Side-chain changes in a nanobody modelled against adenylate kinase

The target was adenylate kinase from the Patescibacteria group, or possibly one domain of it. This enzyme transfers phosphate between adenine nucleotides.

Target sequence: MNIPKTLIVMGRSGSGKGTQIELLKKQIISNQREVYHFESGHLFRQMVKGDGYTSDRLRDIIKKGELVPDFLTDWLLVGDLVQNLDDPEQILILDGYPRTLHQVDTLDRALDYYNRADDVVVIHIEVSEEEVRRRMTERGRTDDVDREAIENRITFYNEKVLPSLELLREKKNYKVFDIDGEGSVESIHQSIKEILQD

Starting nanobody sequence: EVQLVESGGGLVQAGGFLRLSCELRGSTLSPRYMAWFRQAPGKEREFVAGMKRTPIYAEFVKGRFTISRDNAKSTVYLQMSSLKPEDTAIYFCARPLSTRDLEDLDNYEYWGRGTQVTVSS

In silico complex, binder last:
Amino acid sequence: MNIPKTLIVMGRSGSGKGTQIELLKKQIISNQREVYHFESGHLFRQMVKGDGYTSDRLRDIIKKGELVPDFLTDWLLVGDLVQNLDDPEQILILDGYPRTLHQVDTLDRALDYYNRADDVVVIHIEVSEEEVRRRMTERGRTDDVDREAIENRITFYNEKVLPSLELLREKKNYKVFDIDGEGSVESIHQSIKEILQD
Amino acid sequence: EVQLVESGGGLVQAGGFLRLSCELRGSTLSPRYMAWFRQAPGKEREFVAGMKRTPIYAEFVKGRFTISRDNAKSTVYLQMSSLKPEDTAIYFCARPLSTRDLEDLDNYEYWGRGTQVTVSS
Repeated sequence: MNIPKTLIVMGRSGSGKGTQIELLKKQIISNQREVYHFESGHLFRQMVKGDGYTSDRLRDIIKKGELVPDFLTDWLLVGDLVQNLDDPEQILILDGYPRTLHQVDTLDRALDYYNRADDVVVIHIEVSEEEVRRRMTERGRTDDVDREAIENRITFYNEKVLPSLELLREKKNYKVFDIDGEGSVESIHQSIKEILQD
Repeated sequence: EVQLVESGGGLVQAGGFLRLSCELRGSTLSPRYMAWFRQAPGKEREFVAGMKRTPIYAEFVKGRFTISRDNAKSTVYLQMSSLKPEDTAIYFCARPLSTRDLEDLDNYEYWGRGTQVTVSS
């Protein structure tokens, strides 16, 4: 199995991305490689719950439905890379980054710095907006039950994340693969494995 | 198939010493990223120490326990000193899914069977 040094997993909230990343980590480990999983959502949730001026401001931004500034997301990525990318051979999984055009620019610079610019695969798990609404409502997660929150996440993805994905498709050093995310967990995982066999 | 085999547990008096070993079998991986957890009766499994470039330790064992490794033997060690009765537990070694978040119990699927450490007064 020929696993790229950097894997970016993209998909809408509710697309099953987290389940696929867990299976992917197990597959990479079974192939005798070390994994570093960066997950922006977890770090943002910790910051939202924190004390201090930055966390106070962030809670206000989220309450008003405003976009989180790129410099905070960049700070989370860059700080985490500095702390945790210890070994040039670790497989980096990027989860929840990039989410904006600005973040693609930051990512380019970071990957170039770490000598990883030419070995990047993007796995895009495609699920329709309707299916996302269905999944998020049925799963009963407190933050996913609020219809306004679900619609805000769909809007953000359409307006910010999808343009970022389209930019990645245009760049020669990012190999983008689209996967039908409406199949079974097993079939989606098999599709990802087939991508990594190349 | 990957197996984690702990050894070195036993009964020791308070203030005493033990060295636990964890051998990584069925893998070509170096034990660069490994962790020790422990579980006392009726309690949840808790992080003790993590092997990475700069080892990390739970606050309750800092200064008393030292984690180390021997790549040639594919083995990680936990040197325990100044043992207290509250250190009595089953000690497990584990291999993380991600080299990030070694303290997070949810980051582990590969566990040894554990080795009992009993510290008497």

The site on the target spanned a helix bearing Lys26 and Ile29, a loop bearing Gln32, and a strand from Glu34 to His37. It also took in helical Asp80 and Asn84 and a loop with Asp86, Asp87 and Gln90. Numbering is sequential along each chain and follows no antibody scheme.

All structures and outcomes were computed, and none was confirmed by experiment. Each variant was compared with its parent sequence, the best design up to that point.

1. The first variant had tyrosine in place of binder Leu29, a CDR1 residue that lay against target Gln32. The swap was predicted to strengthen binding, and this variant became the parent sequence. Tyr29 kept the Gln32 contact and hydrogen-bonded to target Glu34, suggesting that the larger ring spanned this surface better. Binder Arg32, Tyr33 and Arg95 gained hydrogen bonds, while binder Ser27 and Thr28 lost theirs to target Gln32 and Arg95 lost its salt bridge to target Glu34.

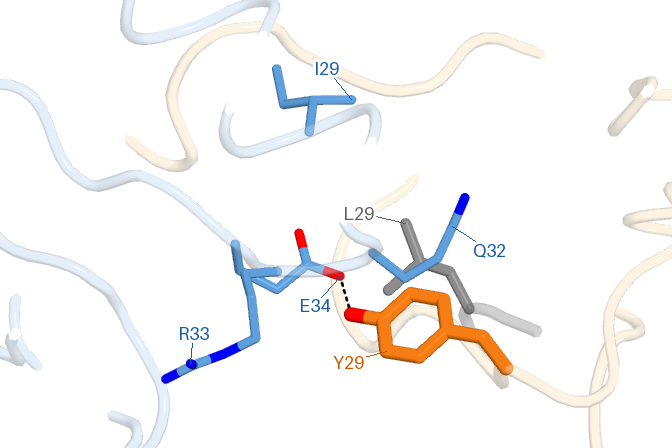
Tyrosine (orange) in place of Leu29 (gray), with target Ile29, Gln32, Arg33 and Glu34 (blue). In every panel, a dashed line is a polar contact in that particular model; the text counts only contacts that most of the models share.

2. Leucine in place of binder Tyr29 was combined with arginine in place of Ser98, in CDR3. The tyrosine had touched target Gln32 and Glu34, and the serine had hydrogen-bonded to the backbone of target His37. The predicted consequence for complex formation was a large loss. No reliable binding arrangement emerged, and this variant alone could not separate the two changes.

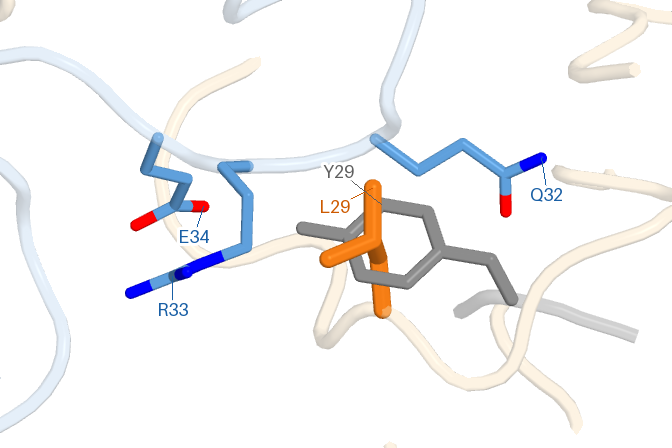
Leucine in place of Tyr29, near target Gln32, Arg33 and Glu34.

3. Arginine in place of binder Ser98, the partner of the target's His37 backbone, was then tried alone. It sharply reduced predicted binding, again leaving the complex uncertain. This change was therefore damaging even with Tyr29 present. A long, positive side chain probably fitted poorly so close to the target strand.

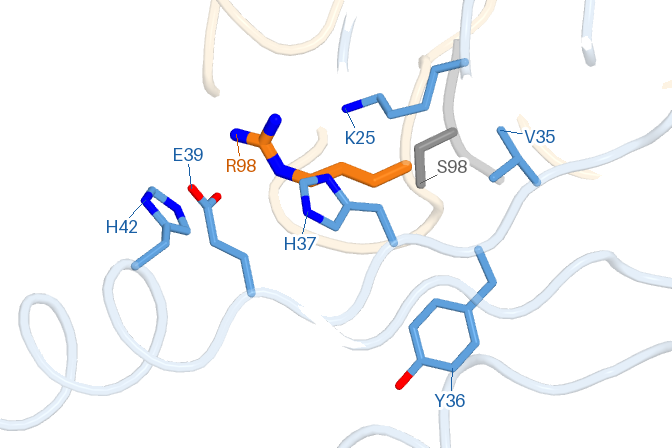
Arginine in place of Ser98, near target Lys25, Tyr36 and His37.

4. In CDR1, asparagine in place of binder Arg32 accompanied leucine in place of Tyr33. The arginine had formed a salt bridge with target Asp87, while the tyrosine had touched target Glu34 and Asp87 and hydrogen-bonded to Asp86 and Gln90. The computed binding outlook was strongly negative, and the nanobody could not be placed reliably. Losing either the charge or the ring might have been responsible.

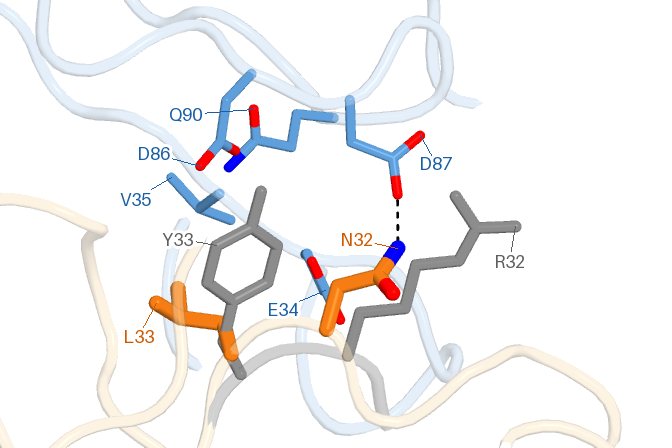
Asparagine in place of Arg32 and leucine in place of Tyr33, near target Glu34, Asp86, Asp87 and Gln90.

5. This variant had phenylalanine in place of binder Tyr29, which contacted target Gln32 and Glu34, and aspartate in place of CDR3 Glu109, which formed a salt bridge with target Lys26. Together they left the nanobody a stronger predicted binder, and both were carried forward. Phe29 rested on Gln32 and Glu34, and Asp109 preserved the salt bridge. Binder Tyr33 and Arg95 gained hydrogen bonds to target Glu34 and Arg33, respectively. The hydroxyl at position 29 seemed dispensable, but neither change could be credited alone.

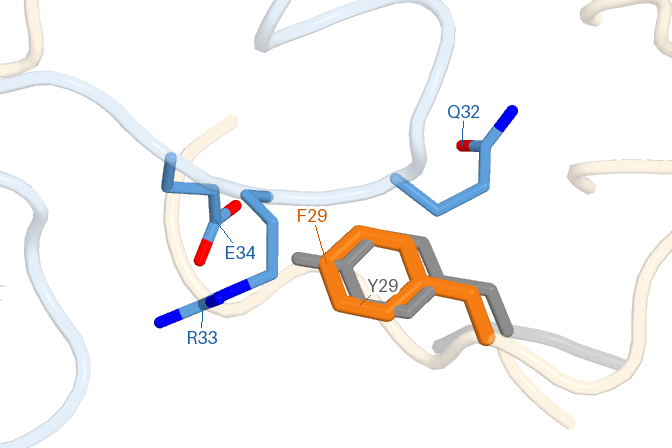
Phenylalanine in place of Tyr29, near target Gln32, Arg33 and Glu34.

6. Serine was put in place of binder Arg100, a CDR3 residue that lay against target Tyr36, Asp80 and Asn84 and formed a salt bridge with Asp80. The modelled result was a large loss in binding. Ser100 still touched Tyr36 and Asn84 but no longer reached Asp80, suggesting that arginine's length and charge mattered.

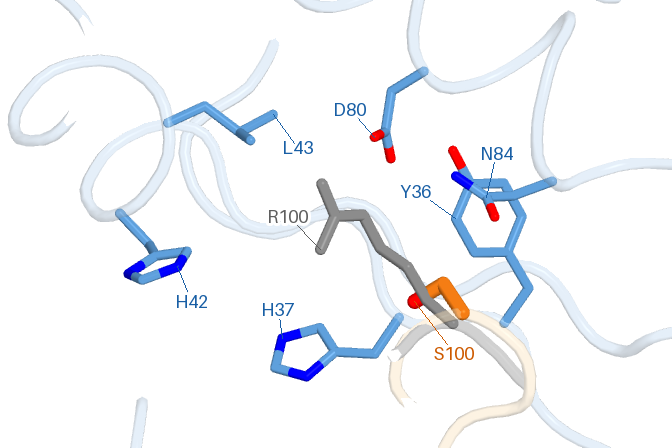
Serine in place of Arg100, near target Tyr36, Asp80 and Asn84.

7. Asparagine was tried in place of binder Ser98, which hydrogen-bonded to the target's His37 backbone. Predicted binding improved, and the change entered the parent sequence. Asn98 kept the hydrogen bond and also nestled against His37, while binder Tyr33 gained packing against target Asp86. A compact, neutral amide apparently added contact where arginine could not be accommodated.

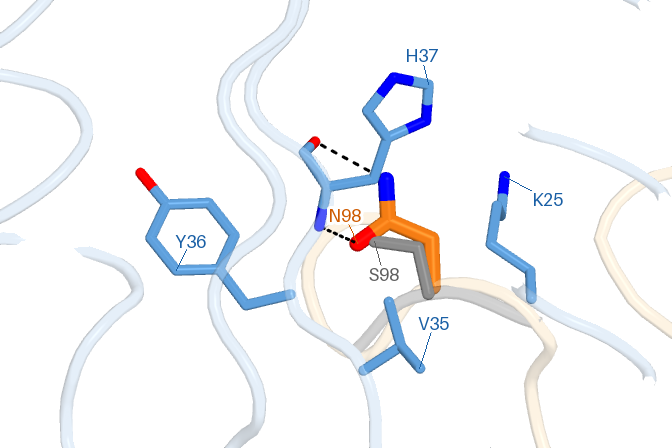
Asparagine in place of Ser98, near target Val35, Tyr36 and His37.

8. Histidine was put in place of binder Pro96, a CDR3 residue that only grazed target Ile29. The outlook for binding was computed to be much poorer, with no dependable arrangement of the two proteins. So slight a contact did not explain this. Proline restricts the backbone and may have held CDR3 in shape.

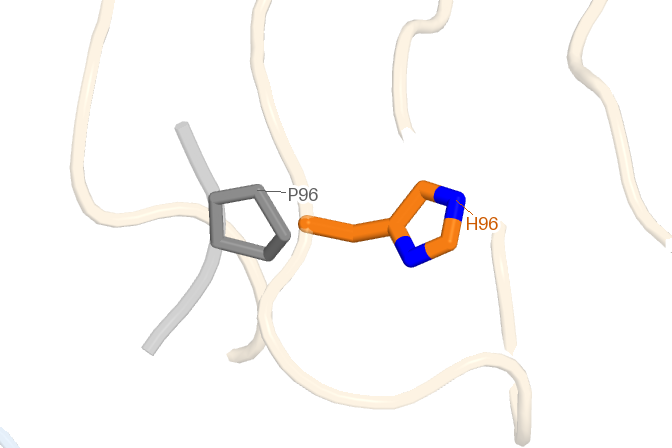
Histidine in place of Pro96, with no target residue close enough to be drawn.

9. The next variant had aspartate in place of binder Tyr33, which lay against target Glu34, Asp86, Asp87 and Gln90 and hydrogen-bonded to all but Asp87. The swap left a far weaker predicted binder. Asp33 held on only to Glu34 and brought negative charge close to both Glu34 and Asp86. Losing the ring's reach probably hurt, and repulsion may have added to the cost.

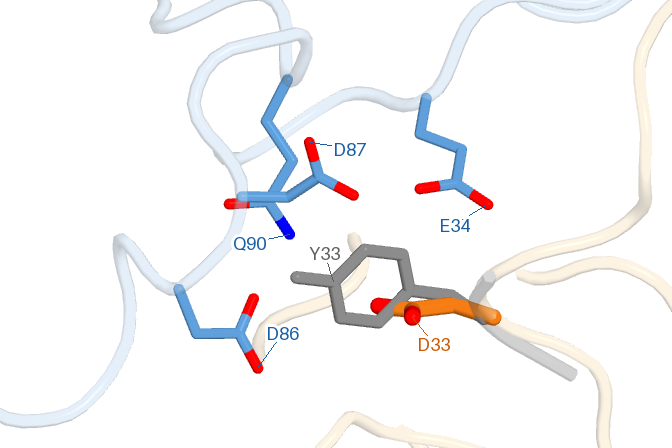
Aspartate in place of Tyr33, near target Glu34, Asp86, Asp87 and Gln90.

10. Valine in place of binder Pro96 was paired with aspartate in place of Tyr110, also in CDR3. The proline had brushed target Ile29, while the tyrosine had rested on it and hydrogen-bonded to the backbone of target Lys26. Complex formation was predicted to suffer greatly, and no trustworthy structure resulted. A looser loop or the loss of aromatic cover for Ile29 could each have contributed.

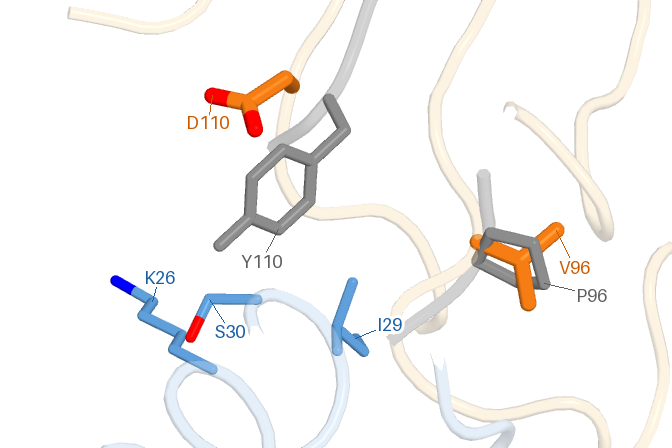
Valine in place of Pro96 and aspartate in place of Tyr110, near target Lys26, Ile29 and Ser30.

11. Tyrosine was tried in place of binder Asp109, the salt-bridge partner of target Lys26. It did essentially nothing to predicted binding, and the parent sequence was kept. Tyr109 lay against Lys26, as binder Leu97 and Tyr110 now did, while binder Tyr33 and Thr99 lost some packing. Contact with the lysine's hydrocarbon chain may have offset the missing charge pair.

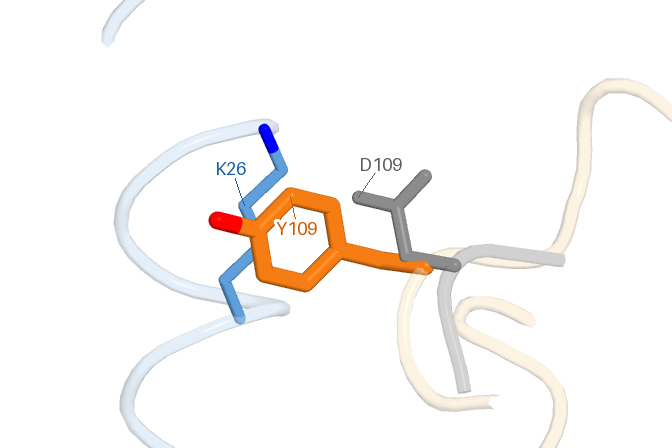
Tyrosine in place of Asp109, near target Lys26.

12. Leucine was put in place of binder Phe29, which rested on target Gln32 and Glu34. The modelled binding outlook was strongly negative. Leu29 touched target Gln32 and Arg33 but not Glu34, and binder Arg95 lost its hydrogen bond to Gln32. As in the first variant, an aromatic ring seemed better able to reach Glu34.

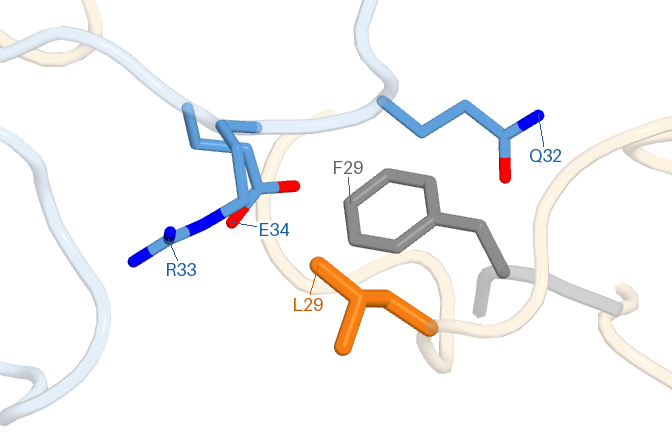
Leucine in place of Phe29, near target Gln32, Arg33 and Glu34.

13. Glutamate was tried in place of binder Tyr33, which spanned target Glu34, Asp86, Asp87 and Gln90. This was expected to leave a much weaker binder. Glu33 kept contact with Glu34 and a hydrogen bond to Gln90, but put like charge near Asp86. Binder Arg95 also lost its hydrogen bond to target Ile29. Even the longer acid apparently could not substitute for the ring.

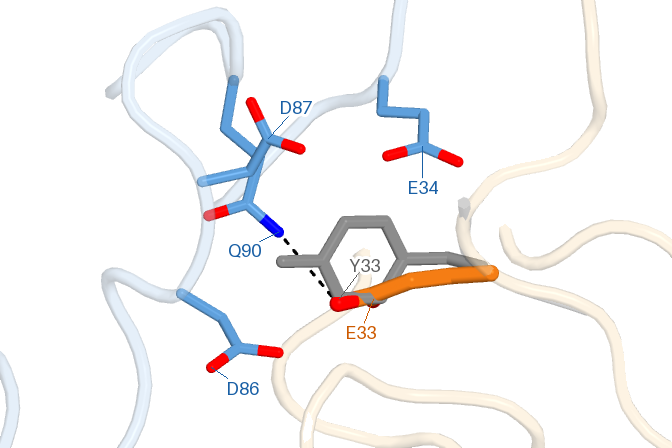
Glutamate in place of Tyr33, near target Glu34, Asp86, Asp87 and Gln90.

14. Alanine in place of binder Tyr33 followed, at the same junction of the target's strand and acidic loop. The predicted consequence was a large loss in binding. Ala33 retained only the backbone hydrogen bond to target Glu34, and a new salt bridge from binder Arg53 to target Asp86 did not compensate. Since alanine is uncharged, removing the tyrosine's contacts appeared costly even without repulsion.

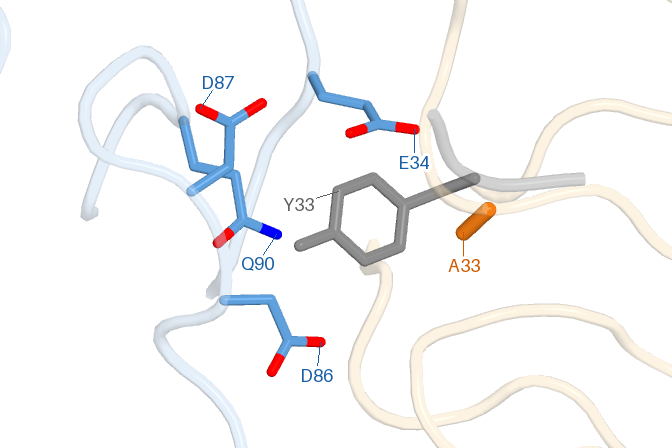
Alanine in place of Tyr33, near target Glu34, Asp86, Asp87 and Gln90.

15. Leucine in place of binder Tyr33, the partner of target Glu34, Asp86, Asp87 and Gln90, was now tried alone. It greatly reduced computed binding. Leu33 touched only Glu34, and neighboring contacts rearranged. Hydrophobic bulk seemed insufficient without tyrosine's reach and hydroxyl, which could also help explain the fourth variant.

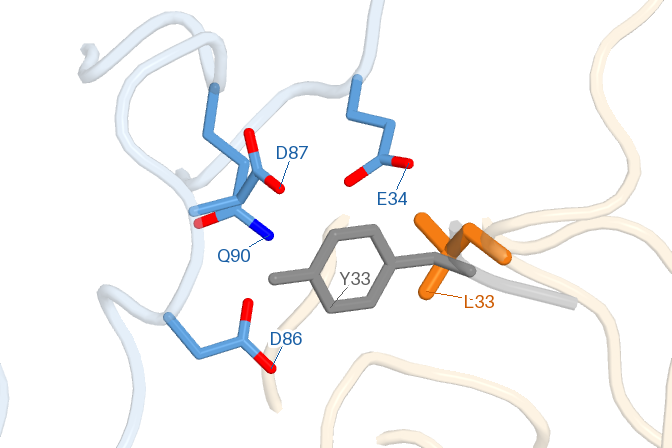
Leucine in place of Tyr33, near target Glu34, Asp86, Asp87 and Gln90.

16. Glutamate was put in place of binder Lys52, a CDR2 residue in marginal contact with target Asp86. The predicted outlook for binding was far worse, and the position of the nanobody became uncertain. Lost contact explained little, but reversing the charge beside an acidic loop may have caused repulsion.

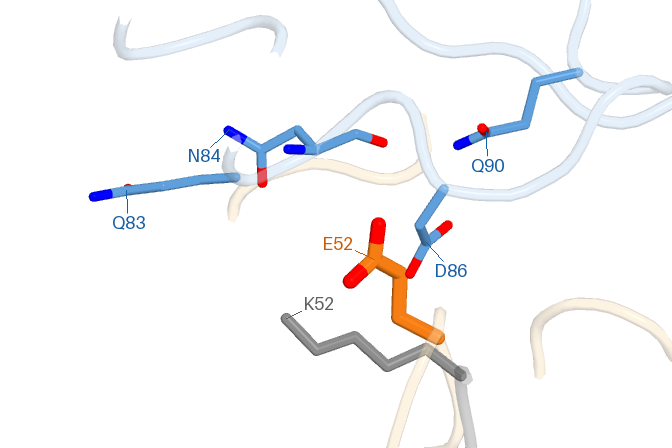
Glutamate in place of Lys52, laid onto the earlier design's pose, near target Gln83, Asn84, Asp86 and Gln90.

The best design overall was the seventh variant, which differed from the start by Phe29, Asn98 and Asp109. It was predicted to bind far better than the starting nanobody, and its interface was modelled with confidence.

Final nanobody sequence: EVQLVESGGGLVQAGGFLRLSCELRGSTFSPRYMAWFRQAPGKEREFVAGMKRTPIYAEFVKGRFTISRDNAKSTVYLQMSSLKPEDTAIYFCARPLNTRDLEDLDNYDYWGRGTQVTVSS

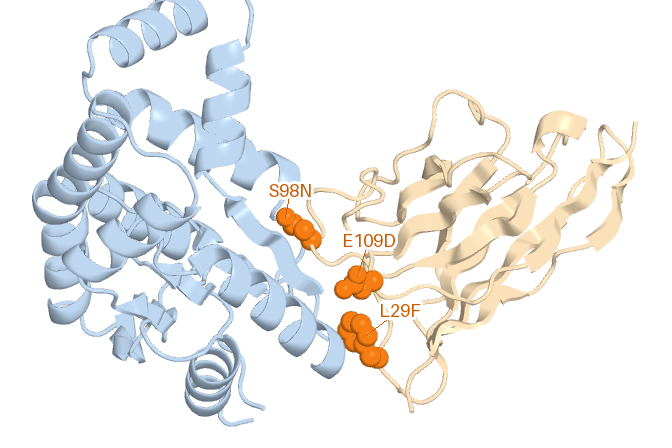
The final complex, with the target pale blue, the binder pale orange and the side chains that differ from the start as orange spheres.

Against this target, the predictions favored an aromatic ring at binder position 29, over target Gln32 and Glu34, and tyrosine at 33, reaching target Asp86, Asp87 and Gln90. They favored a compact hydrogen-bonding residue at 98, preferably asparagine, beside target His37, and arginine at 100 for target Asp80. Position 109 accepted either an acid or tyrosine against target Lys26. Binder Arg32, Arg95, Thr99 and Tyr110 also contributed contacts, although none was changed alone. The predictions argued against acids at binder positions 33 and 52, facing the target's acidic loop, and against leucine at 29, smaller side chains at 33 or 100, arginine at 98 and replacement of Pro96.